The target is the PqqA binding protein from Pseudomonadota.

Target sequence: MGEPRRVAFDHSVPLSIAKYFRFQWEPAQNCHVLLYPEGMVKLPGSAGEIMKRVDGTKSLDSIVEALQSAFPEAPDLRADVVDFLEVAHGNGWIRPANAQ

Starting nanobody, numbered sequentially along its chain: ELQLVESGGGLVQAGGSLTVSCAASGFDIYFLNMGWSRQAPGKERELVAYIIFNEITFYEDTVKGRFTISRDNAKNTLYLQMNSLKPEDTAMYYCARLYLNTGREVYWGQGTQVTVSG

Computed backbone of the complex, before any changes:
């Protein structure tokens, strides 16, 4: 089966959304989106919840902690958050703080 | 206790359609990558479809275009819509949580039998 491309990064550095994109809630889509000049990326459900916490101040480790607190009925989320954020990094949606 | 309860299986004629479902209890599937596997008699269990990040789907070549995986997070339930069924689709169907980095599959349920005749 096919799998999305993942690019690792240092999980302890703050993450931000890449400047090419504008992250927002889109009522017409009933989900969060990343807007760019030629289109949009939909971030429904848990993808949107993870990206809401990519605010330039939180590392992946901090995002996992915040999500575990906000969703106490969830199982251990670390693997799922790592998988998503490494895909997001591979797509160029996020930027770790030590990247230029 | 953590459970995945599969249901909706049955006997269907070749060319027919069937939807199986998997209800999770004891945990939320909202953040999880999930999939459907099947095991025919005398064969190894094989992953046939999975959905990651709530909406990105993947299918084994032999079911692509015929099967559709979906989820309803409000009902904490995963679905597999199976169209154009063939006798070779006969199997016990299981849902699972998937770990993408390792390929590990975790199962909690007994499965639901799908039998395709003709």
């Amino acid at each position: 089966m096919g799998e999305p491309r993942r690019v690792a990064f240092d999980h302890s550095v703050p993450l931000s959304i890449a400047k090419y994109f504008r992250f927002q809630w889109e009522p017409a889509q009933n989900c969060h989106v990343l807007l760019y000049p030629e289109g949009m990326v939909k971030l429904p459900g848990s993808a949107g919840e993870i990206m809401k916490r990519v605010d330039g101040t939180k590392s992946l480790d901090s995002i996992v902690e915040a999500l575990q607190s906000a969703f106490p009925e969830a199982p251990d989320l670390r693997a799922d958050v790592v998988d998503f954020l490494e895909v997001a990094h591979g797509n160029g949606w996020i930027r770790p703080a030590n990247a230029q | 206790e953590l459970q995945l309860v599969e249901s909706g299986g049955g006997l269907v004629q070749a060319g027919g359609s069937l939807t199986v479902s998997c209800a999770a209890s004891g945990f939320d599937i909202y953040f999880l990558n999930m999939g459907w596997s099947r095991q025919a008699p005398g064969k190894e269990r094989e992953l046939v479809a999975y959905i990651i990040f709530n909406e990105i789907t993947f299918y084994e070549d032999t079911v692509k275009g015929r099967f559709t995986i979906s989820r309803d997070n409000a009902k904490n339930t995963l679905y597999l819509q199976m169209n154009s069924l063939k006798p070779e689709d006969t199997a016990m169907y299981y849902c699972a949580r998937l770990y993408l980095n390792t390929g590990r599959e975790v199962y909690w349920g007994q499965g639901t039998q799908v039998t395709v005749s003709g």

All structures and changes in binding described here are computed predictions, and none has been checked by experiment.

## Trial 1: Y30F

The binder's Y30, in CDR1, lies against target G45, S46, E49 and F71 and hydrogen-bonds to the G45 backbone. What happens when Y30F removes its hydroxyl?

Result: Predicted affinity rises, and this variant becomes the incumbent, the design on which further mutations are made. F30 gives up the bond to G45 but keeps the other contacts, suggesting that the ring is what this site values.

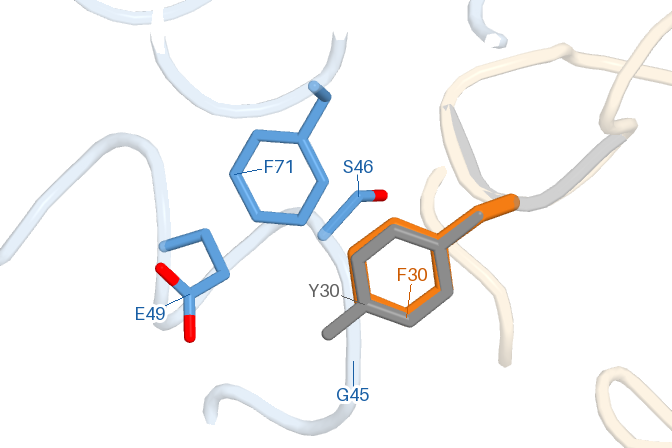
Y30F beside target G45, S46, E49 and F71, with the old side chain gray, the new one orange and target residues blue. These views use one predicted model apiece and draw its polar contacts as dashes; the discussion ignores those that don't recur across predictions.

## Trial 2: N33S/N54L

The binder's N33 (CDR1) grazes target D80 and D83, and its N54 (CDR2) just reaches target P44, G45 and S46. Does N33S/N54L make better use of these positions?

Result: The pair ranks far worse and is dropped. No reliable binding pose emerges, and the faint original contacts do not explain the loss.

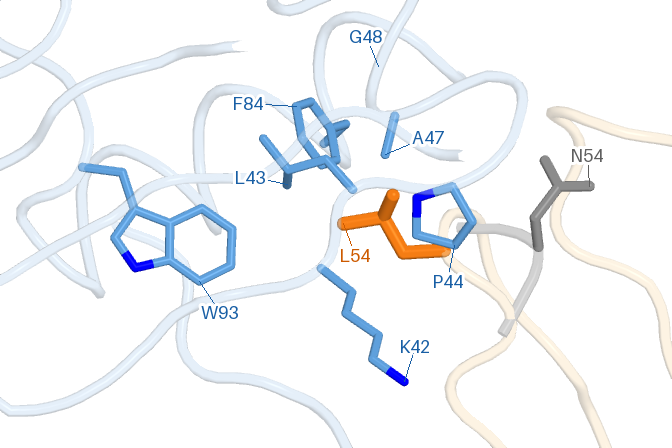
N54L overlaid on the earlier design's pose, near target P44, A47, F84 and W93.

## Trial 3: D28S

In CDR1, the binder's D28 rests against target E73, and their backbones share a hydrogen bond. How does the small, neutral side chain of D28S fare?

Result: The calculation favors D28S, which joins the incumbent. The contacts are unchanged, so the gain may come from removing a negative charge beside the acidic E73.

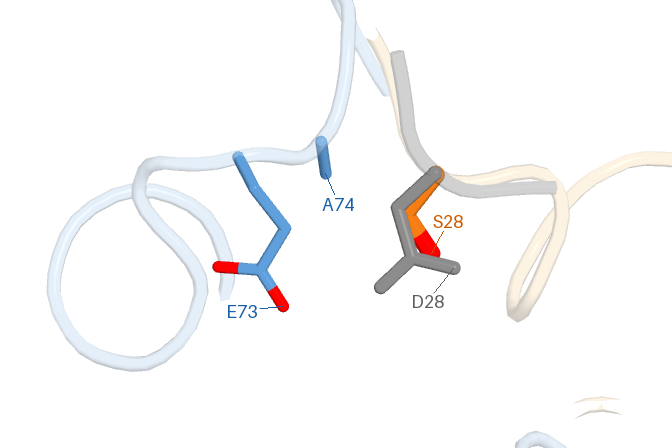
D28S beside target E73 and A74.

## Trial 4: F53G

The binder's F53, in CDR2, leans on D83, F84 and V87 of a target helix. What follows when F53G deletes the whole side chain?

Result: The ranking is about the same, and the incumbent stays. G53 makes only glancing contacts. Binder N33 gains contact with target D80 and binder Y50 with target P4, while binder F27 and S28 let go of target P75 and E73. These gains and losses may cancel.

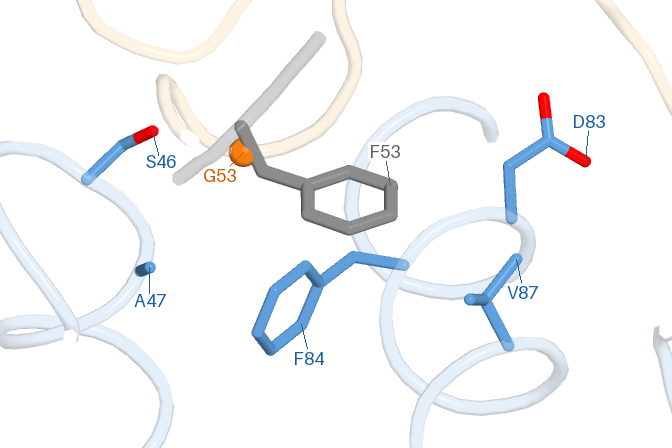
F53G among target S46, A47, D83, F84 and V87.

## Trial 5: F30Y/L32K

In the binder's CDR1, F30 covers target G45, S46, E49 and F71, while L32 touches target P75. What does F30Y/L32K do by restoring the hydroxyl and adding a positive charge?

Result: Predicted affinity falls sharply, no dependable pose is found, and the pair is discarded. Trial 1 suggests that tyrosine costs something, and lysine may suit the nonpolar proline poorly, but their shares cannot be separated here.

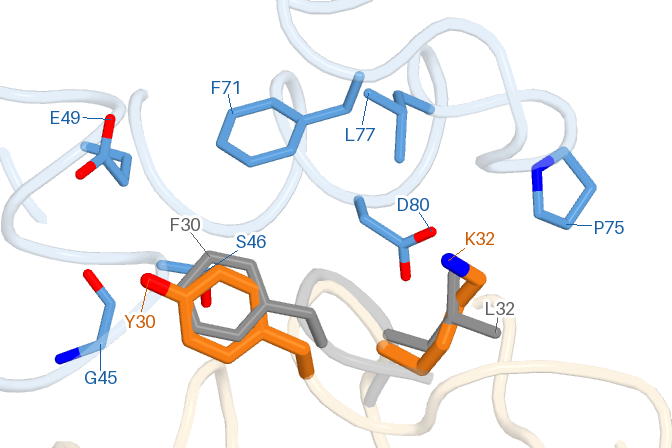
F30Y/L32K with target G45, S46, E49, F71, P75 and D80.

## Trial 6: N33T

In the incumbent, the binder's N33 hydrogen-bonds through its backbone to target D80. Is the shorter, branched side chain of N33T a better fit?

Result: N33T underperforms in silico and is set aside. T33 keeps the same backbone bond and adds nothing, so the contacts leave the decline unexplained.

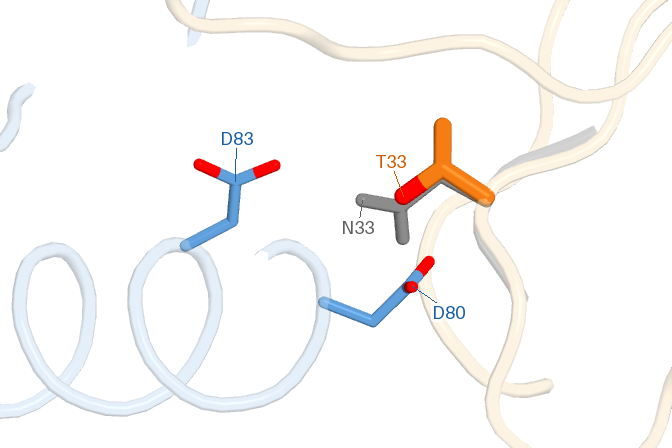
N33T next to target D80 and D83.

## Trial 7: F27Y/N54I

The binder's F27 (CDR1) meets target P75, and its N54 meets target P44. How do these loop prolines receive F27Y/N54I, which makes the first position more polar and the second hydrophobic?

Result: The calculation strongly disfavors the pair and cannot place it with confidence, so the incumbent stands. As in trial 2, N54 turns hydrophobic, which hints at a cause without isolating one.

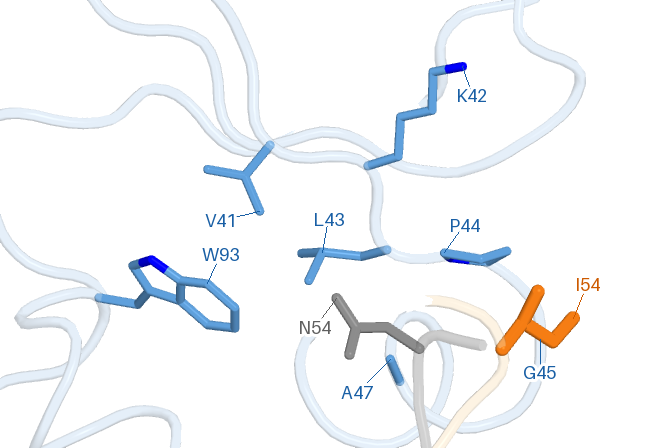
N54I near target K42, L43, P44, G45 and W93.

## Trial 8: N33T/F53G

The binder's N33 bonds through its backbone to target D80, and its F53 sits on D83, F84 and V87 of the same target helix. What does N33T/F53G do by combining two mutations already tried singly?

Result: Predicted affinity rises greatly, and both mutations enter the incumbent. T33 keeps the bond to D80 and adds one to D83. Binder L32, Y50 and I52 gain contacts with target D80, P4 and D83, respectively, while binder F27 and S28 release target P75 and E73. Removing the bulky ring probably lets the binder settle where threonine can reach D83. Neither mutation helps alone, so the gain belongs to the combination.

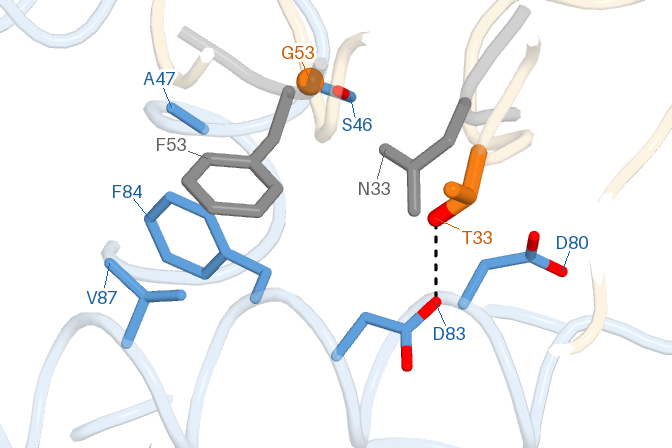
N33T/F53G with target S46, D80, D83, F84 and V87.

## Trial 9: F31H/L100S

The binder's F31 (CDR1) nestles among target S46, E49, I50, L67, F71 and L77, and its L100 (CDR3) touches target R6 and D83. Do these sites suit the more polar F31H/L100S?

Result: This variant ranks far worse, lacks a trustworthy pose and is not kept. Histidine may be too polar for the largely hydrophobic pocket, though losing the leucine could also matter.

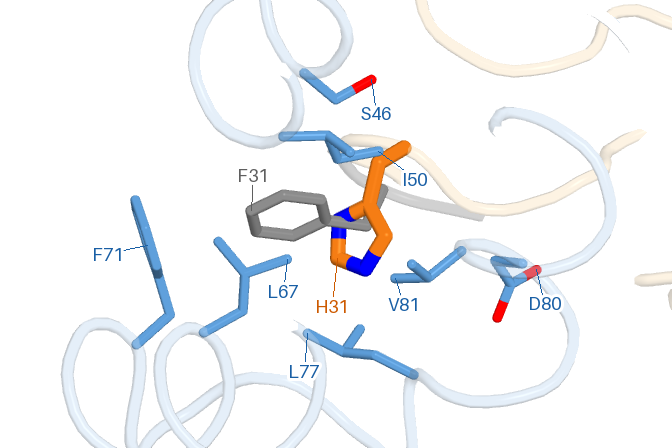
F31H overlaid on the earlier design's pose, among target I50, L67, F71 and L77.

## Trial 10: F58Y

In CDR2, the binder's F58 lies along G2 and E3 at the target's N-terminus. Does the hydroxyl added by F58Y matter?

Result: Predicted affinity is essentially unchanged, and F58 stays. Y58 touches the same residues, and its hydroxyl appears neither to find a partner nor to get in the way.

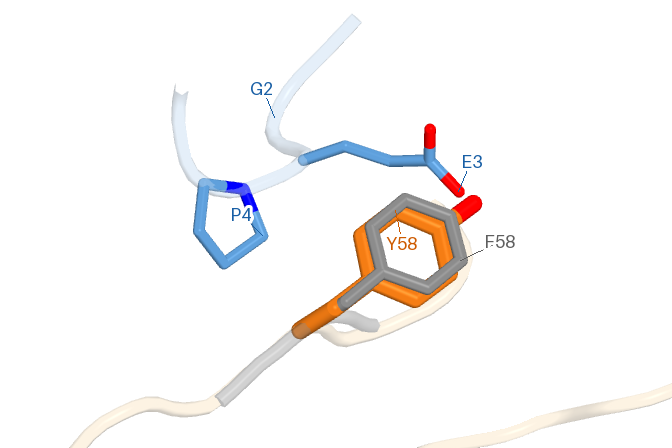
F58Y beside target G2, E3 and P4.

## Trial 11: F30Y/N101L

The binder's F30 still contacts target G45, S46, E49 and F71, and its N101 (CDR3) hydrogen-bonds to target R6. What comes of F30Y/N101L, which adds one polar group and removes another?

Result: The pair is computed to be highly unfavorable and is left behind, with no credible pose. Leucine's side chain cannot bond to R6, but tyrosine has already ranked below phenylalanine at position 30, so either could contribute.

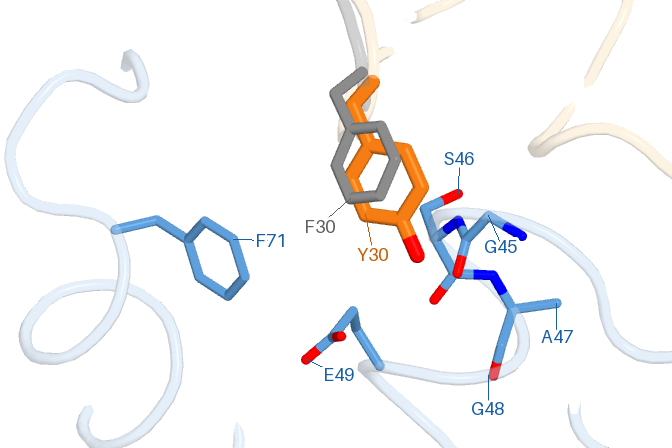
F30Y overlaid on the earlier design's pose, near target G45, S46, E49 and F71.

## Trial 12: N101L

N101L alone replaces the binder amide that bonds to target R6 with a hydrocarbon of similar size. How does it fare with F30 intact?

Result: It ranks far below the incumbent, again without a reliable pose, and N101 is retained. This mutation is enough for a large predicted loss, probably because it puts a nonpolar group among charged target residues.

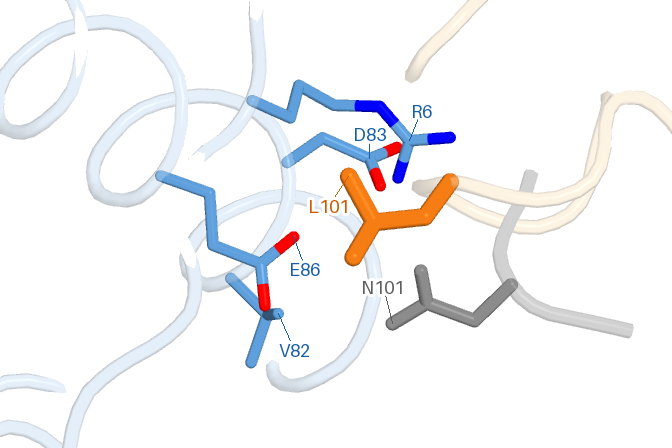
N101L overlaid on the earlier design's pose, near target R6, V82, D83 and E86.

## Trial 13: L32N

The binder's L32 now touches both P75 and D80 on the target. Can the polar side chain of L32N serve in its place?

Result: Predicted affinity falls steeply, the pose becomes uncertain, and L32 stays. Together with the lysine variant in trial 5, this suggests that the position needs nonpolar packing, even beside an aspartate.

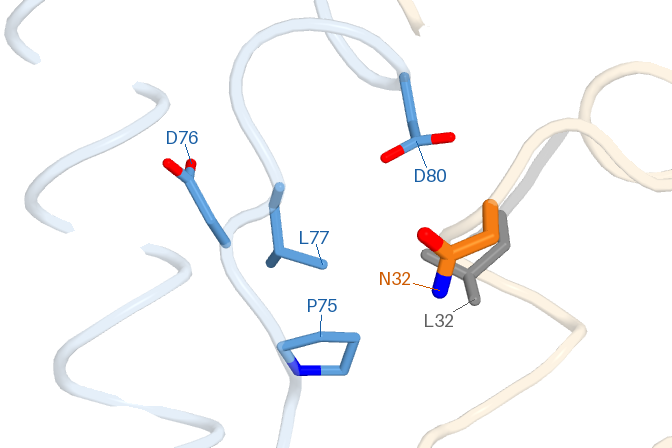
L32N overlaid on the earlier design's pose, beside target P75, D76, L77 and D80.

## Trial 14: R97G

In CDR3, the binder's R97 forms a salt bridge with target D80 and a hydrogen bond to the backbone of target D76. What happens when R97G removes this side chain?

Result: R97G is strongly disfavored by the calculation and is rejected. No convincing pose remains, likely because glycine can supply neither of the interactions that anchor the loop here.

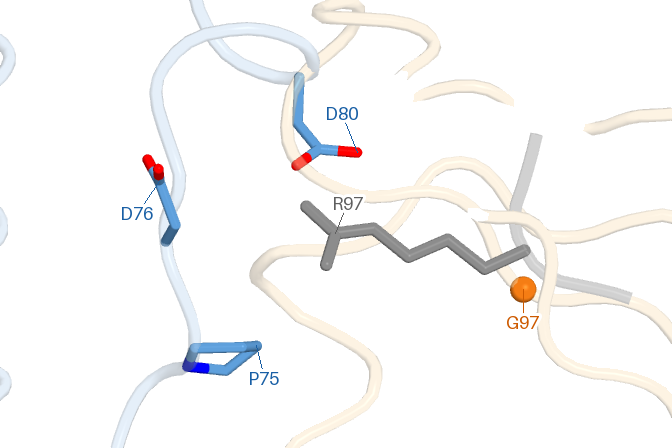
R97G overlaid on the earlier design's pose, near target P75, D76 and D80.

## Trial 15: F31V

The binder's F31 occupies the target pocket lined by S46, E49, I50, L67, F71 and L77. How does F31V, smaller but still hydrophobic, compare?

Result: It ranks worse, so F31 remains. V31 reaches only S46 and L77 and presumably leaves the pocket underfilled. Binder F27 and S28 regain their contacts with target P75 and E73, apparently without making up the difference.

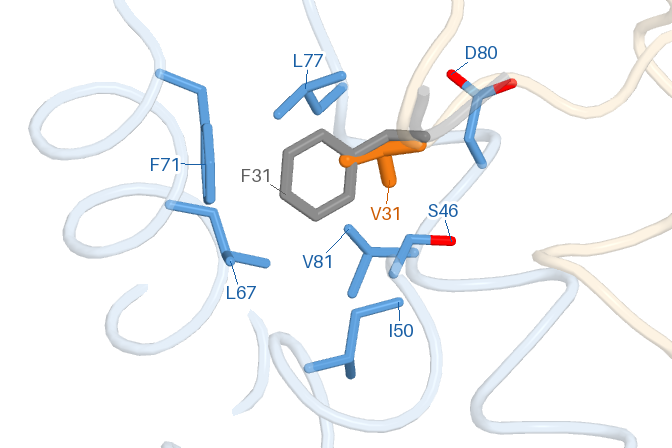
F31V among target S46, I50, L67, F71 and L77.

## Trial 16: N101Q

The binder's N101 uses its amide to bond to target R6. What changes when N101Q extends that side chain by one carbon?

Result: The two designs rank about level, and the incumbent is kept. Q101 trades R6 for a hydrogen bond to target E86 and contact with V82. Set against N101L, this suggests that having a polar partner matters more than which one.

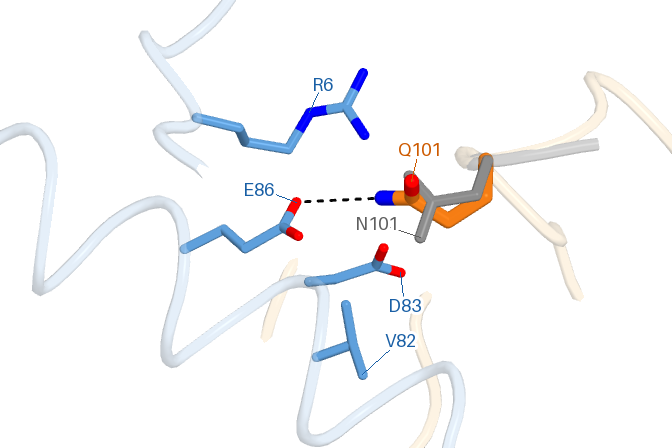
N101Q with target R6, V82, D83 and E86.

## Trial 17: F30T

The binder's F30 spreads its ring over target G45, S46, E49 and F71, while its backbone bonds to S46. Does the compact, polar side chain of F30T suit this patch?

Result: F30T underperforms in silico and is not adopted. Only the backbone bond survives, which supports the idea that the ring's broad contact is what counts.

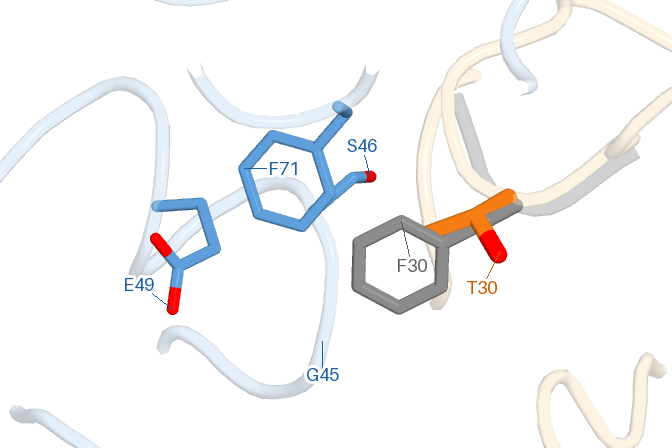
F30T beside target G45, S46, E49 and F71.

## The final design

The best design overall is the incumbent from trial 8. It carries D28S/Y30F/N33T/F53G, ranks far better than the start and has a confidently predicted interface.

Final sequence: ELQLVESGGGLVQAGGSLTVSCAASGFSIFFLTMGWSRQAPGKERELVAYIIGNEITFYEDTVKGRFTISRDNAKNTLYLQMNSLKPEDTAMYYCARLYLNTGREVYWGQGTQVTVSG

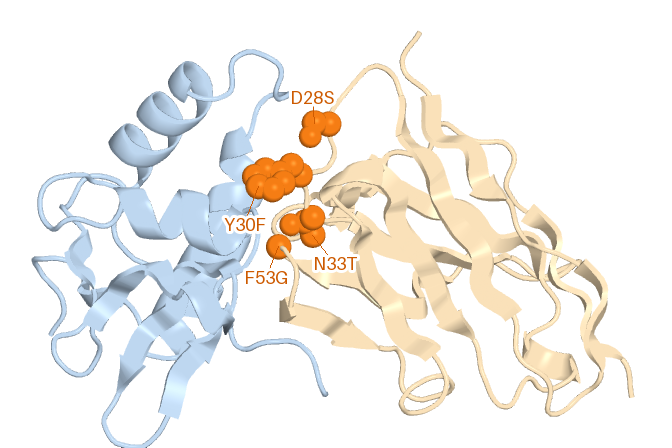
The whole final complex, with the target pale blue, the binder pale orange and the side chains that differ from the start as orange spheres.

## What this target wants from a binder

The predictions favor a hydrophobic stretch in the binder's CDR1. Phenylalanine at 30 covers target G45, S46, E49 and F71, phenylalanine at 31 fills the pocket around target I50, L67 and L77, and leucine at 32 rests on target P75.

Facing the target's acidic helix, they favor binder R97 paired with target D80, and binder T33 bonded to target D83, provided position 53 is glycine. Binder position 101 does about equally well with either amide, position 28 prefers serine to aspartate, and position 58 accepts phenylalanine or tyrosine.

On the binder, the calculations argue against tyrosine or threonine at 30, a smaller side chain at 31, a polar one at 32, leucine at 101, removing R97, and pairing T33 with F53. Hydrophobic residues at 54 are also suspect, though they appear only alongside other mutations.